The starting design is a nanobody modelled against a leucine-rich repeat domain-containing protein from an unclassified Streptomyces.

Target sequence: MSRLPPTALLATVGNGLLFALDLDGLTAHRLSEVPAHPQVTVLTLSGERPMTIDALRGWEHPYDLDLRSPTAIPPMCAALRQSPQVTSLTVRAGVSEFLGAAVVPSVTTLRLNPFGELQDLGPLPRVFPSLRALRLTPHPRGAAIDPTPLEVLPGLTVDVTGFVEVSGGKGLEVGR

Starting nanobody: EVQLVESGGGLVQAGGSLRLSCVASGIDLSKYYLAWYRQPPGNERDWVATISGDYPFYADSVKGRFTVSRDNAKNTLYLQMNSLEPEDTATYYCWDSKYYIWGQGTLVTVSS

Backbone model:
């Protein structure tokens, strides 16, 4: 991936407007400190500097939130609970980070790039009760998943990429 | 090897205070999100607090009573717990965002 365009980039993507922000060029620690762009439909945050998604005030259109940087999950879920316009979420997180997180009914598409253990997917149906699509991009070394806890979600499609053993999940549509 | 080691748990009366510590080895705490979780007896693990940069975040049940902080020179995460209630009885775990690992936990028991 190209490294450092300017701190911010606006680009047309399909029928929407992408705003990409490289966090390594910023001093802000919370998204609420960044000027919002209300017409943006895809918000992408990249870099290795952590930023907390504490609120989405002024980002009234984003239906796709693409978080490629480390993100504290419980504060983000609290913010997303108040931001029903966000229906598609990409995060870099382990599943255990969702323990105790607020329920986010608006998210129907989740792309999770978990790092570490993937053994207990149980938190995901509680946090994302409306989930219809899940993509898991596991760490290549030794990850094993059991998608059985996800069987409670009606109509869920699960895509798993990378070097992963899948056991269980007989009531689910699982793609590779 | 990366390890997180919690300490400071114990038995305390309601209304009392405790300070928990989480010492990290093999990881630079200044660059990552750090969190405290707790698991009450017979219940699932639940989020307590997160610190990201200089910004703390708290579960509603502990706001105003608990303070999360860190000392980068000692590579240590702290949880100051004041005005403890019996509902705070749990094993407390620290967690890191880089390796997604948990400590072994420290038990806090709050007697009525």
């Amino acid at each position: 991936m190209s490294r450092l365009p300017p701190t911010a980039l606006l680009a047309t993507v399909g029928n929407g407007l992408l705003f990409a922000l490289d966090l390594d060029g910023l001093t802000a620690h919370r998204l609420s400190e960044v000027p919002a762009h209300p017409q943006v439909t895809v918000l992408t945050l990249s870099g290795e500097r952590p930023m907390t998604i504490d609120a989405l005030r002024g980002w009234e259109h984003p239906y796709d939130l693409d978080l490629r940087s480390p993100t504290a999950i419980p504060p983000m879920c609290a913010a997303l609970r108040q931001s029903p316009q966000v229906t598609s979420l990409t995060v870099r997180a382990g599943v255990s980070e969702f323990l105790g997180a607020a329920v986010v009914p608006s998210v129907t598409t989740l792309r999770l790039n978990p790092f570490g253990e993937l053994q207990d997917l149980g938190p995901l149906p509680r946090v994302f009760p409306s989930l219809r699509a899940l993509r898991l991009t596991p760490h290549p070394r030794g990850a094993a998943i059991d998608p059985t806890p996800l069987e409670v979600l009606p109509g869920l499609t699960v895509d798993v990429t990378g070097f992963v053993e899948v056991s269980g999940g007989k009531g689910l549509e699982v793609g590779r | 090897e990366v390890q997180l080691v919690e300490s400071g748990g114990g038995l305390v009366q309601a209304g009392g205070s405790l300070r928990l510590s989480c010492v990290a080895s093999g990881i630079d705490l200044s660059k990552y999100y750090l969190a405290w979780y707790r698991q009450p007896p017979g219940n699932e693990r639940d989020w307590v607090a997160t610190i990201s940069g200089d910004y703390p975040f708290y579960a509603d049940s502990v706001k105003g009573r608990f303070t999360v902080s860190r000392d980068n020179a000692k590579n240590t995460l702290y949880l100051q717990m004041n005005s403890l209630e019996p509902e705070d009885t749990a094993t407390y775990y620290c967690w890191d965002s880089k390796y997604y690992i948990w400590g072994q936990g420290t038990l806090v028991t709050v007697s009525s």

Numbering is sequential along each chain and follows no antibody scheme. All structures and binding outcomes here are computed, not measured.

The nanobody meets the target with all three CDR loops and part of its framework. Y33 in CDR1 lies against the target's P70, T71 and A72. From CDR2, S52, Y55 and F57 reach the target's H29, R30, E33, T52, D54 and P75. From CDR3, W95 and Y100 meet the target around E97. Framework residues Y37, W47 and W102 add contacts with the target's P74, P75, S96, E97, L99 and G100. Each candidate is compared with the parent, the best design so far.

Binder Y55 rests against the target's H29 and R30 and hydrogen-bonds to its E33. Give me a call on Y55->N: keep, cut, or indifferent?

Prediction: Cut; modelled binding worsens sharply, and the candidate has no reliable placement. Asparagine is probably too short to replace the ring and its hydroxyl, and it brings no charge to compensate.

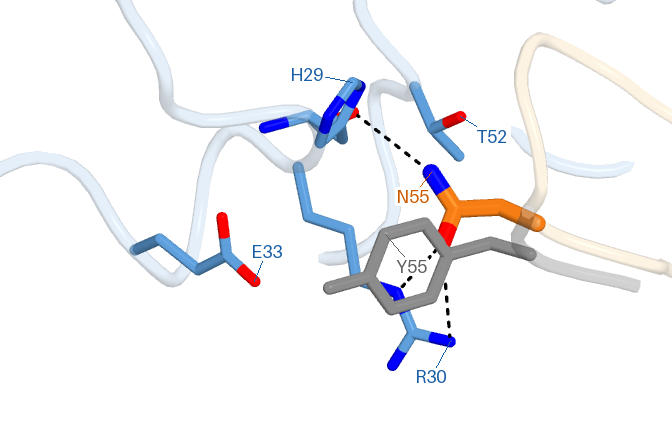
Y55->N beside the target's H29, R30 and E33, with the old side chain in gray, the new one in orange and target residues in blue. Dashes in these pictures mark polar contacts in a single prediction; a bond that most other predictions lack is treated as absent in the text.

In CDR3, Y100 touches the target's A93, G94, E97 and F115. Does Y100->F compromise recognition of the target?

Prediction: Yes, computed recognition is badly compromised, leaving the pose uncertain. Only a hydroxyl is removed, and it has no evident hydrogen bond, so the contacts do not explain the loss. A polar tip may matter near the target's acidic E97.

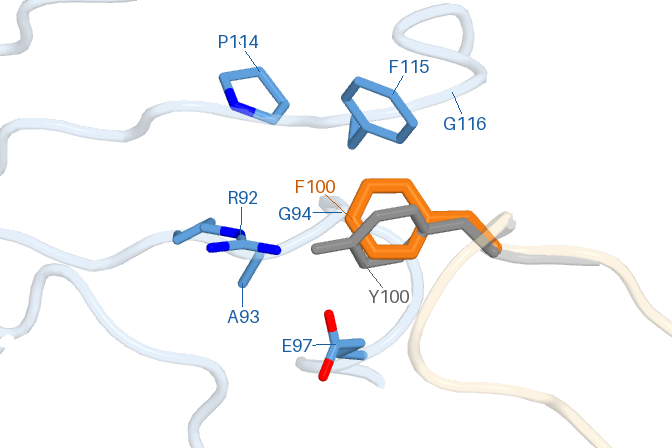
Y100->F laid onto the parent's pose, near the target's A93, G94, E97 and F115.

The ring of binder F57 covers the target's T52, D54 and P75. Is F57->H an upgrade?

Prediction: No, a large predicted downgrade, with no dependable binding mode. The smaller, more polar histidine ring likely covers the threonine and proline less well.

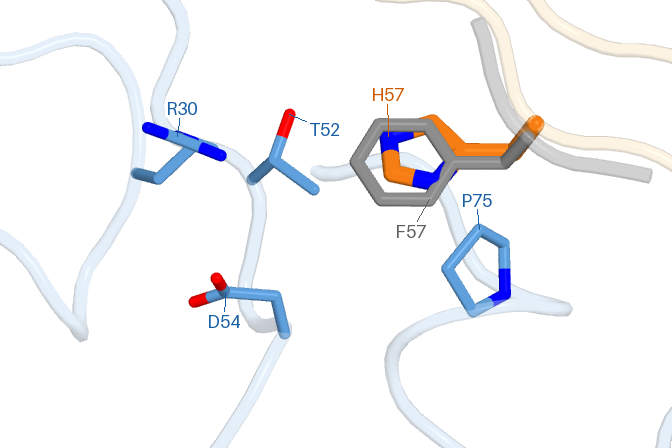
F57->H with the target's T52, D54 and P75.

Binder S52 forms a hydrogen bond with the target's T52. Briefly: S52->G and binding?

Prediction: Impairs it in the model, and the docking becomes doubtful. Glycine lacks the hydroxyl for that bond and may also loosen CDR2.

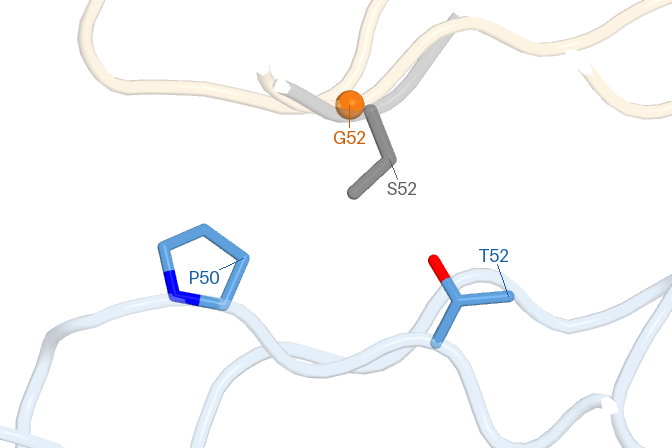
S52->G near the target's P50 and T52.

L34, in CDR1, makes no lasting contact with the target. Is binding better after L34->T, or not?

Prediction: Better, yes, as computed, and this candidate becomes the parent. T34 stays clear of the target too, so contacts cannot account for the gain. This position usually faces the nanobody's core, and a smaller side chain could shift how the neighbouring Y33 is presented.

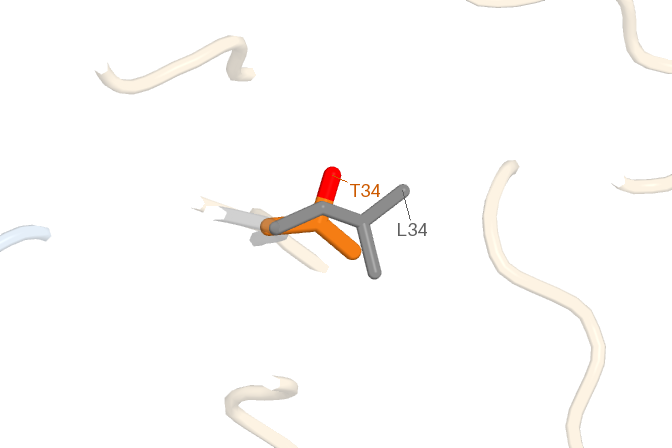
L34->T, with no target residue close enough to be drawn.

In the new parent, Y33 lies along the target's P70, T71 and A72, hydrogen-bonding to its T71 backbone and to E97. What is the call on Y33->T: keep, cut, or indifferent?

Prediction: Cut; expected binding falls steeply, and no convincing pose emerges. Threonine keeps a hydroxyl but presumably lacks the reach and flat face to engage this loop.

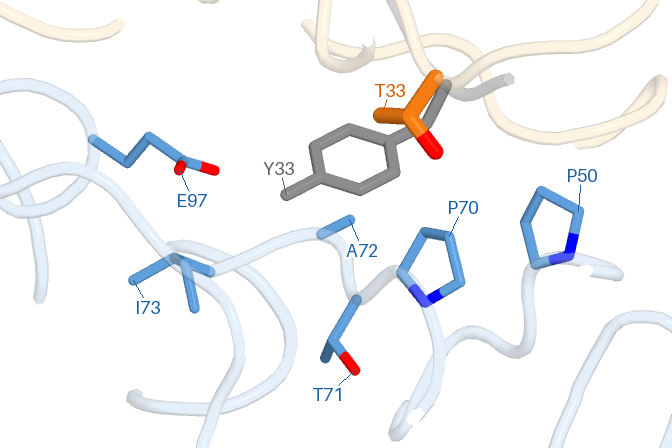
Y33->T with the target's P70, T71, A72 and E97.

Binder F57 now touches the target's R30 as well as T52, D54 and P75. Does F57->D compromise recognition?

Prediction: Yes, modelled recognition is severely compromised. D57 retains only the contact with the target's P75. Elsewhere, binder W47 loses the target's G100, and binder Y55 loses its bond to E33. Removing the ring while placing a negative charge near the target's D54 probably unsettles the surrounding interface.

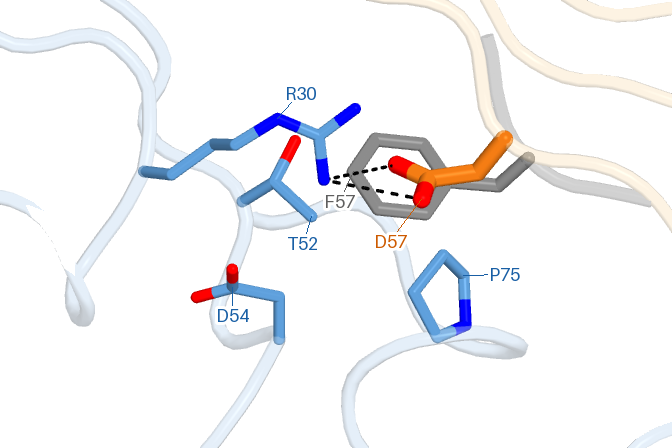
F57->D among the target's R30, T52, D54 and P75.

Binder Y55 still leans on the target's H29 and R30 and bonds to E33. Is Y55->Q an upgrade?

Prediction: No, a major downgrade in predicted binding, without a trustworthy pose. Glutamine reaches farther than asparagine, but a neutral amide again seems a poor stand-in for tyrosine.

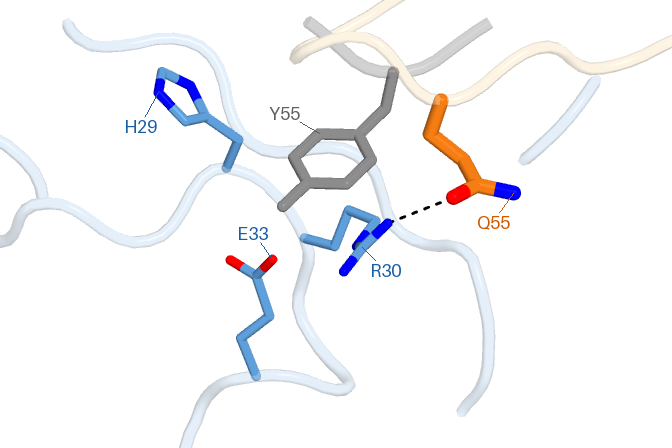
Y55->Q near the target's H29, R30 and E33.

The parent's F57 sits against the target's R30, T52, D54 and P75. Briefly: F57->Y and binding?

Prediction: Improves it in the model, so Y57 joins T34 in the parent. The tyrosine contacts the target's T52 and P75, with no new hydrogen bond to explain the gain. It preserves the six-membered ring, and its hydroxyl may suit the polar surroundings.

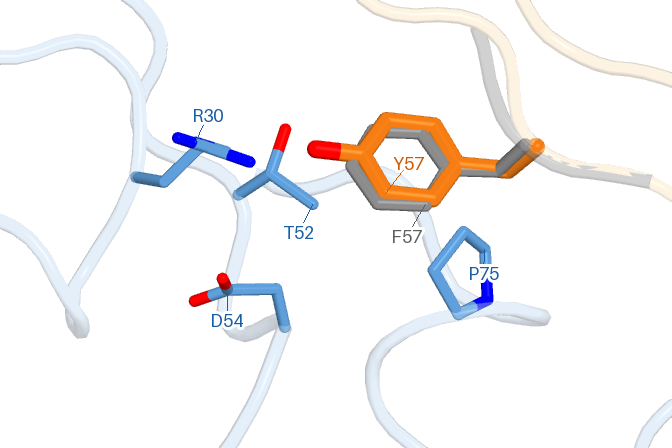
F57->Y with the target's R30, T52, D54 and P75.

In this parent, binder S52 only grazes the target's P50 and T52. Is binding better after S52->L, or not?

Prediction: Not. It is expected to be worse. Yet L52 reaches the target's H29, P50 and M51, while binder Y57 gains the target's D54 and binder Y100 gains E97. More contact need not mean a better fit: given the glycine result, this spot may prefer a small polar side chain.

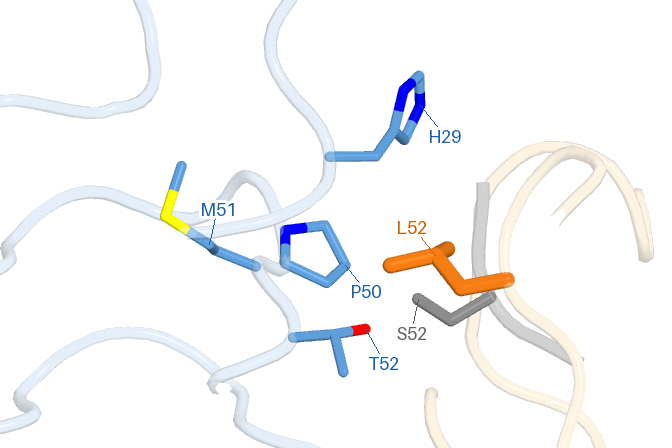
S52->L with the target's H29, P50, M51 and T52.

Binder Y55 keeps its ring on the target's H29 and R30 and its bond to E33. Give me a call on Y55->G: keep, cut, or indifferent?

Prediction: Cut; computed binding worsens greatly, and the placement is unresolved. With no side chain, glycine likely leaves this charged patch without a partner.

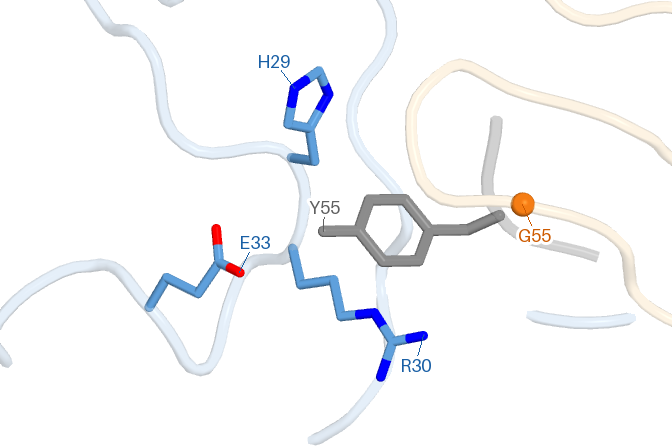
Y55->G beside the target's H29, R30 and E33.

Binder Y55 has the same partners, the target's H29, R30 and E33, now that Y57 is present. Does Y55->Q compromise recognition in this background?

Prediction: Yes, predicted recognition is heavily compromised. This time there is a pose, in which Q55 touches only the target's R30. Binder Y57 picks up the target's D54 and binder Y100 picks up F115, but these apparently cannot offset losing H29 and E33.

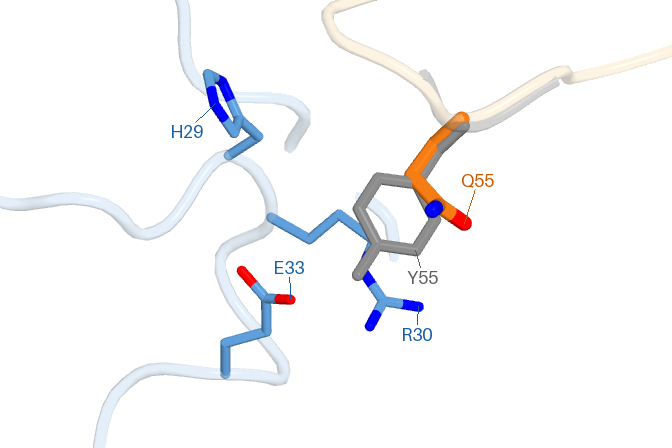
Y55->Q in the Y57 parent, with the target's H29, R30 and E33.

Binder Y33 rests on the target's P70, T71 and A72. Is Y33->L an upgrade?

Prediction: No, a steep downgrade in the model, with no settled pose. Together with threonine, leucine suggests that neither a hydroxyl nor hydrophobic bulk is enough alone. The loop probably wants tyrosine's flat ring and long polar reach.

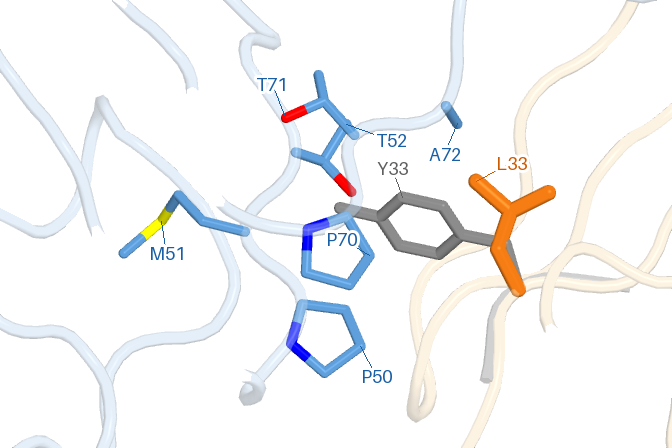
Y33->L laid onto the parent's pose, near the target's P70, T71 and A72.

Binder Y100 currently touches the target's A93, G94 and G116. Briefly: Y100->K and binding?

Prediction: Improves modelled binding, and K100 is carried forward with T34 and Y57. The lysine forms a salt bridge with the target's E97, and framework E44 gains contact with the target's L99. The charge pair plausibly outweighs the lost ring contacts, which fits phenylalanine's poor showing here.

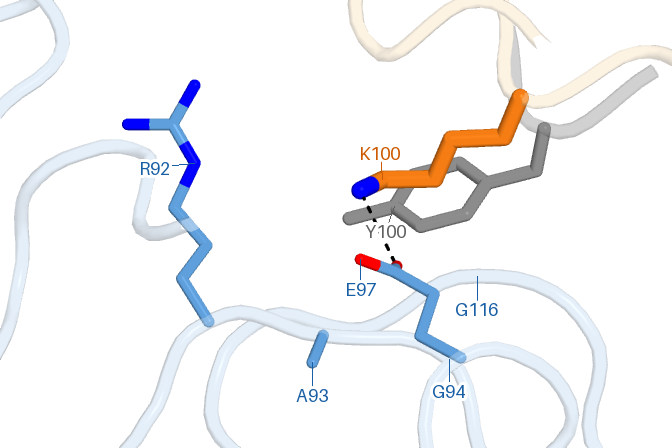
Y100->K with the target's A93, G94, E97 and G116.

Binder Y57 covers the target's T52, D54 and P75. Is binding better after Y57->S, or not?

Prediction: Not. The computed binding is worse. S57 holds only the target's P75. Binder S52 loses its bond to the target's T52, and binder Y55 loses H29 and E33 while shifting onto T52. A bond from binder Y33 to the target's E97 appears, but does not make up the difference. The ring at 57 seems to brace its CDR2 neighbours.

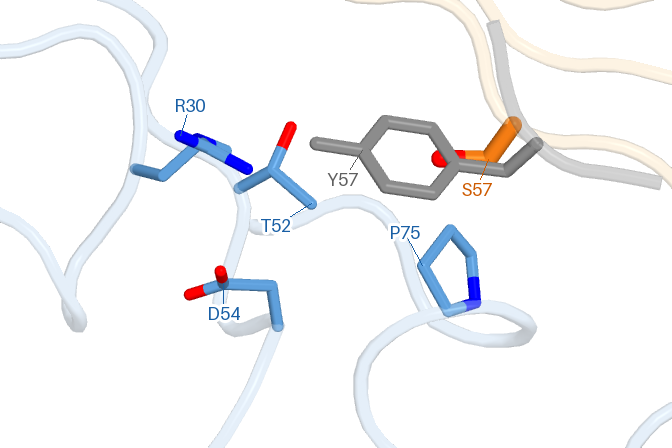
Y57->S with the target's T52, D54 and P75.

In the K100 parent, Y55 meets the target's H29 and R30 and hydrogen-bonds to E33. Your call on Y55->D: keep, cut, or indifferent?

Prediction: Indifferent; predicted binding is about flat, and the parent keeps Y55. D55 gives up the target's H29 and E33, but stays against R30 and forms a salt bridge with it. That pairing likely supplies compensation the neutral replacements could not, although they were tried in earlier parents.

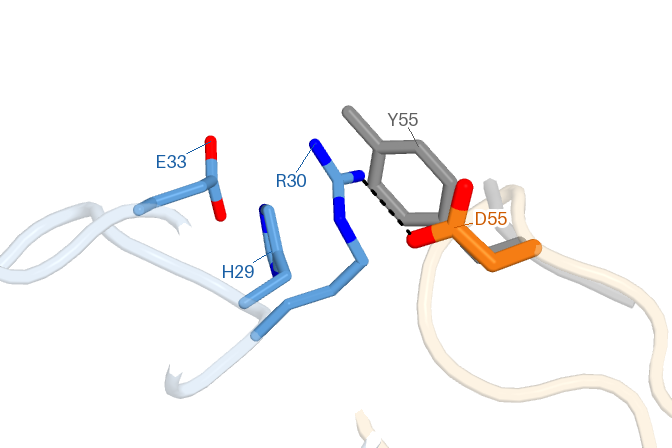
Y55->D near the target's H29, R30 and E33.

Binder Y55 thus still spans the target's H29, R30 and E33. Does Y55->R compromise recognition?

Prediction: Yes, recognition is expected to suffer. R55 lies against the target's R30, bringing positive charges together, and makes no bridge to E33. Repulsion may add to the cost of losing tyrosine, though it cannot be the whole story, since neutral replacements lose more against their own parents.

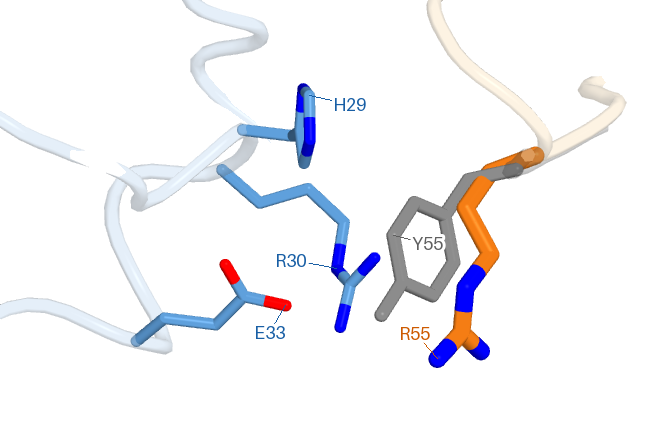
Y55->R near the target's H29, R30 and E33.

Binder K100 pairs with the target's E97 through a salt bridge. Is K100->A an upgrade?

Prediction: No, a large computed downgrade, and the pose becomes unreliable. Alanine has neither reach nor charge, which supports the inference that this position needs a long side chain with a polar end.

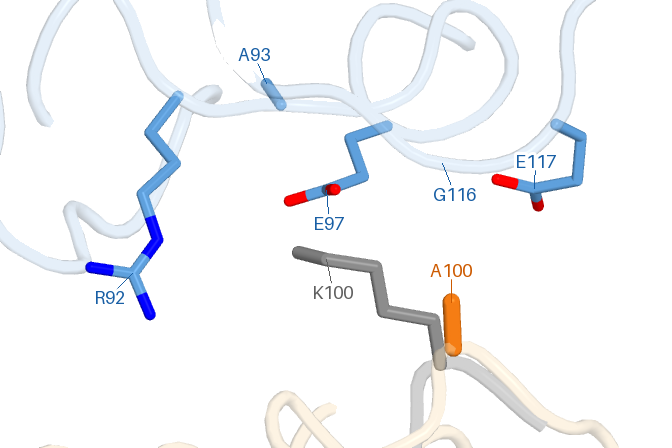
K100->A laid onto the parent's pose, near the target's R92, A93 and E97.

The best design overall carries L34->T + F57->Y + Y100->K. Its predicted binding is far better than that of the starting design, and its interface is modelled with confidence.

Final nanobody: EVQLVESGGGLVQAGGSLRLSCVASGIDLSKYYTAWYRQPPGNERDWVATISGDYPYYADSVKGRFTVSRDNAKNTLYLQMNSLEPEDTATYYCWDSKYKIWGQGTLVTVSS

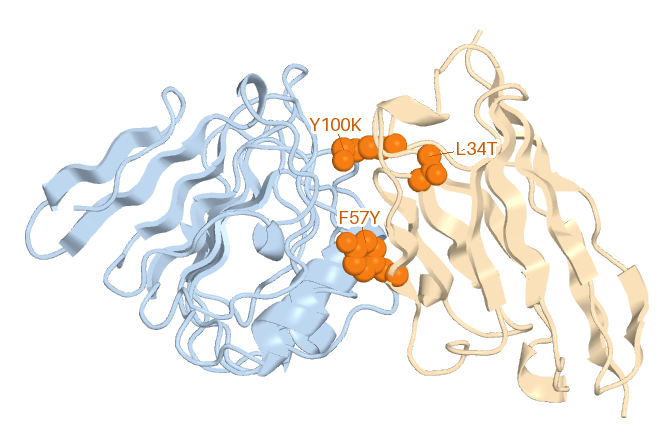
The whole final complex, with the target in pale blue, the binder in pale orange and the side chains that differ from the start as orange spheres.

For this target, the predictions favor tyrosine at binder position 33, along the target's P70 to A72 loop, and a six-membered aromatic ring at 57, preferably tyrosine, over the target's T52, D54 and P75. Position 55 does well with tyrosine spanning the target's H29, R30 and E33, and about as well with aspartate paired to R30. Position 52 favors a small serine that can bond to the target's T52, and position 100 favors lysine paired with the target's E97. Threonine is preferred to leucine at 34, apparently indirectly. Binder E44, W47 and W95 complete the interface, though no substitution tests them.

The predictions argue against threonine or leucine at 33, glycine or leucine at 52, and neutral amides, glycine or arginine at 55. They also disfavor histidine, aspartate or serine at 57, and the nonpolar phenylalanine or alanine at 100. Where a tyrosine is replaced without a predicted loss, the new side chain pairs with an opposite charge on the target.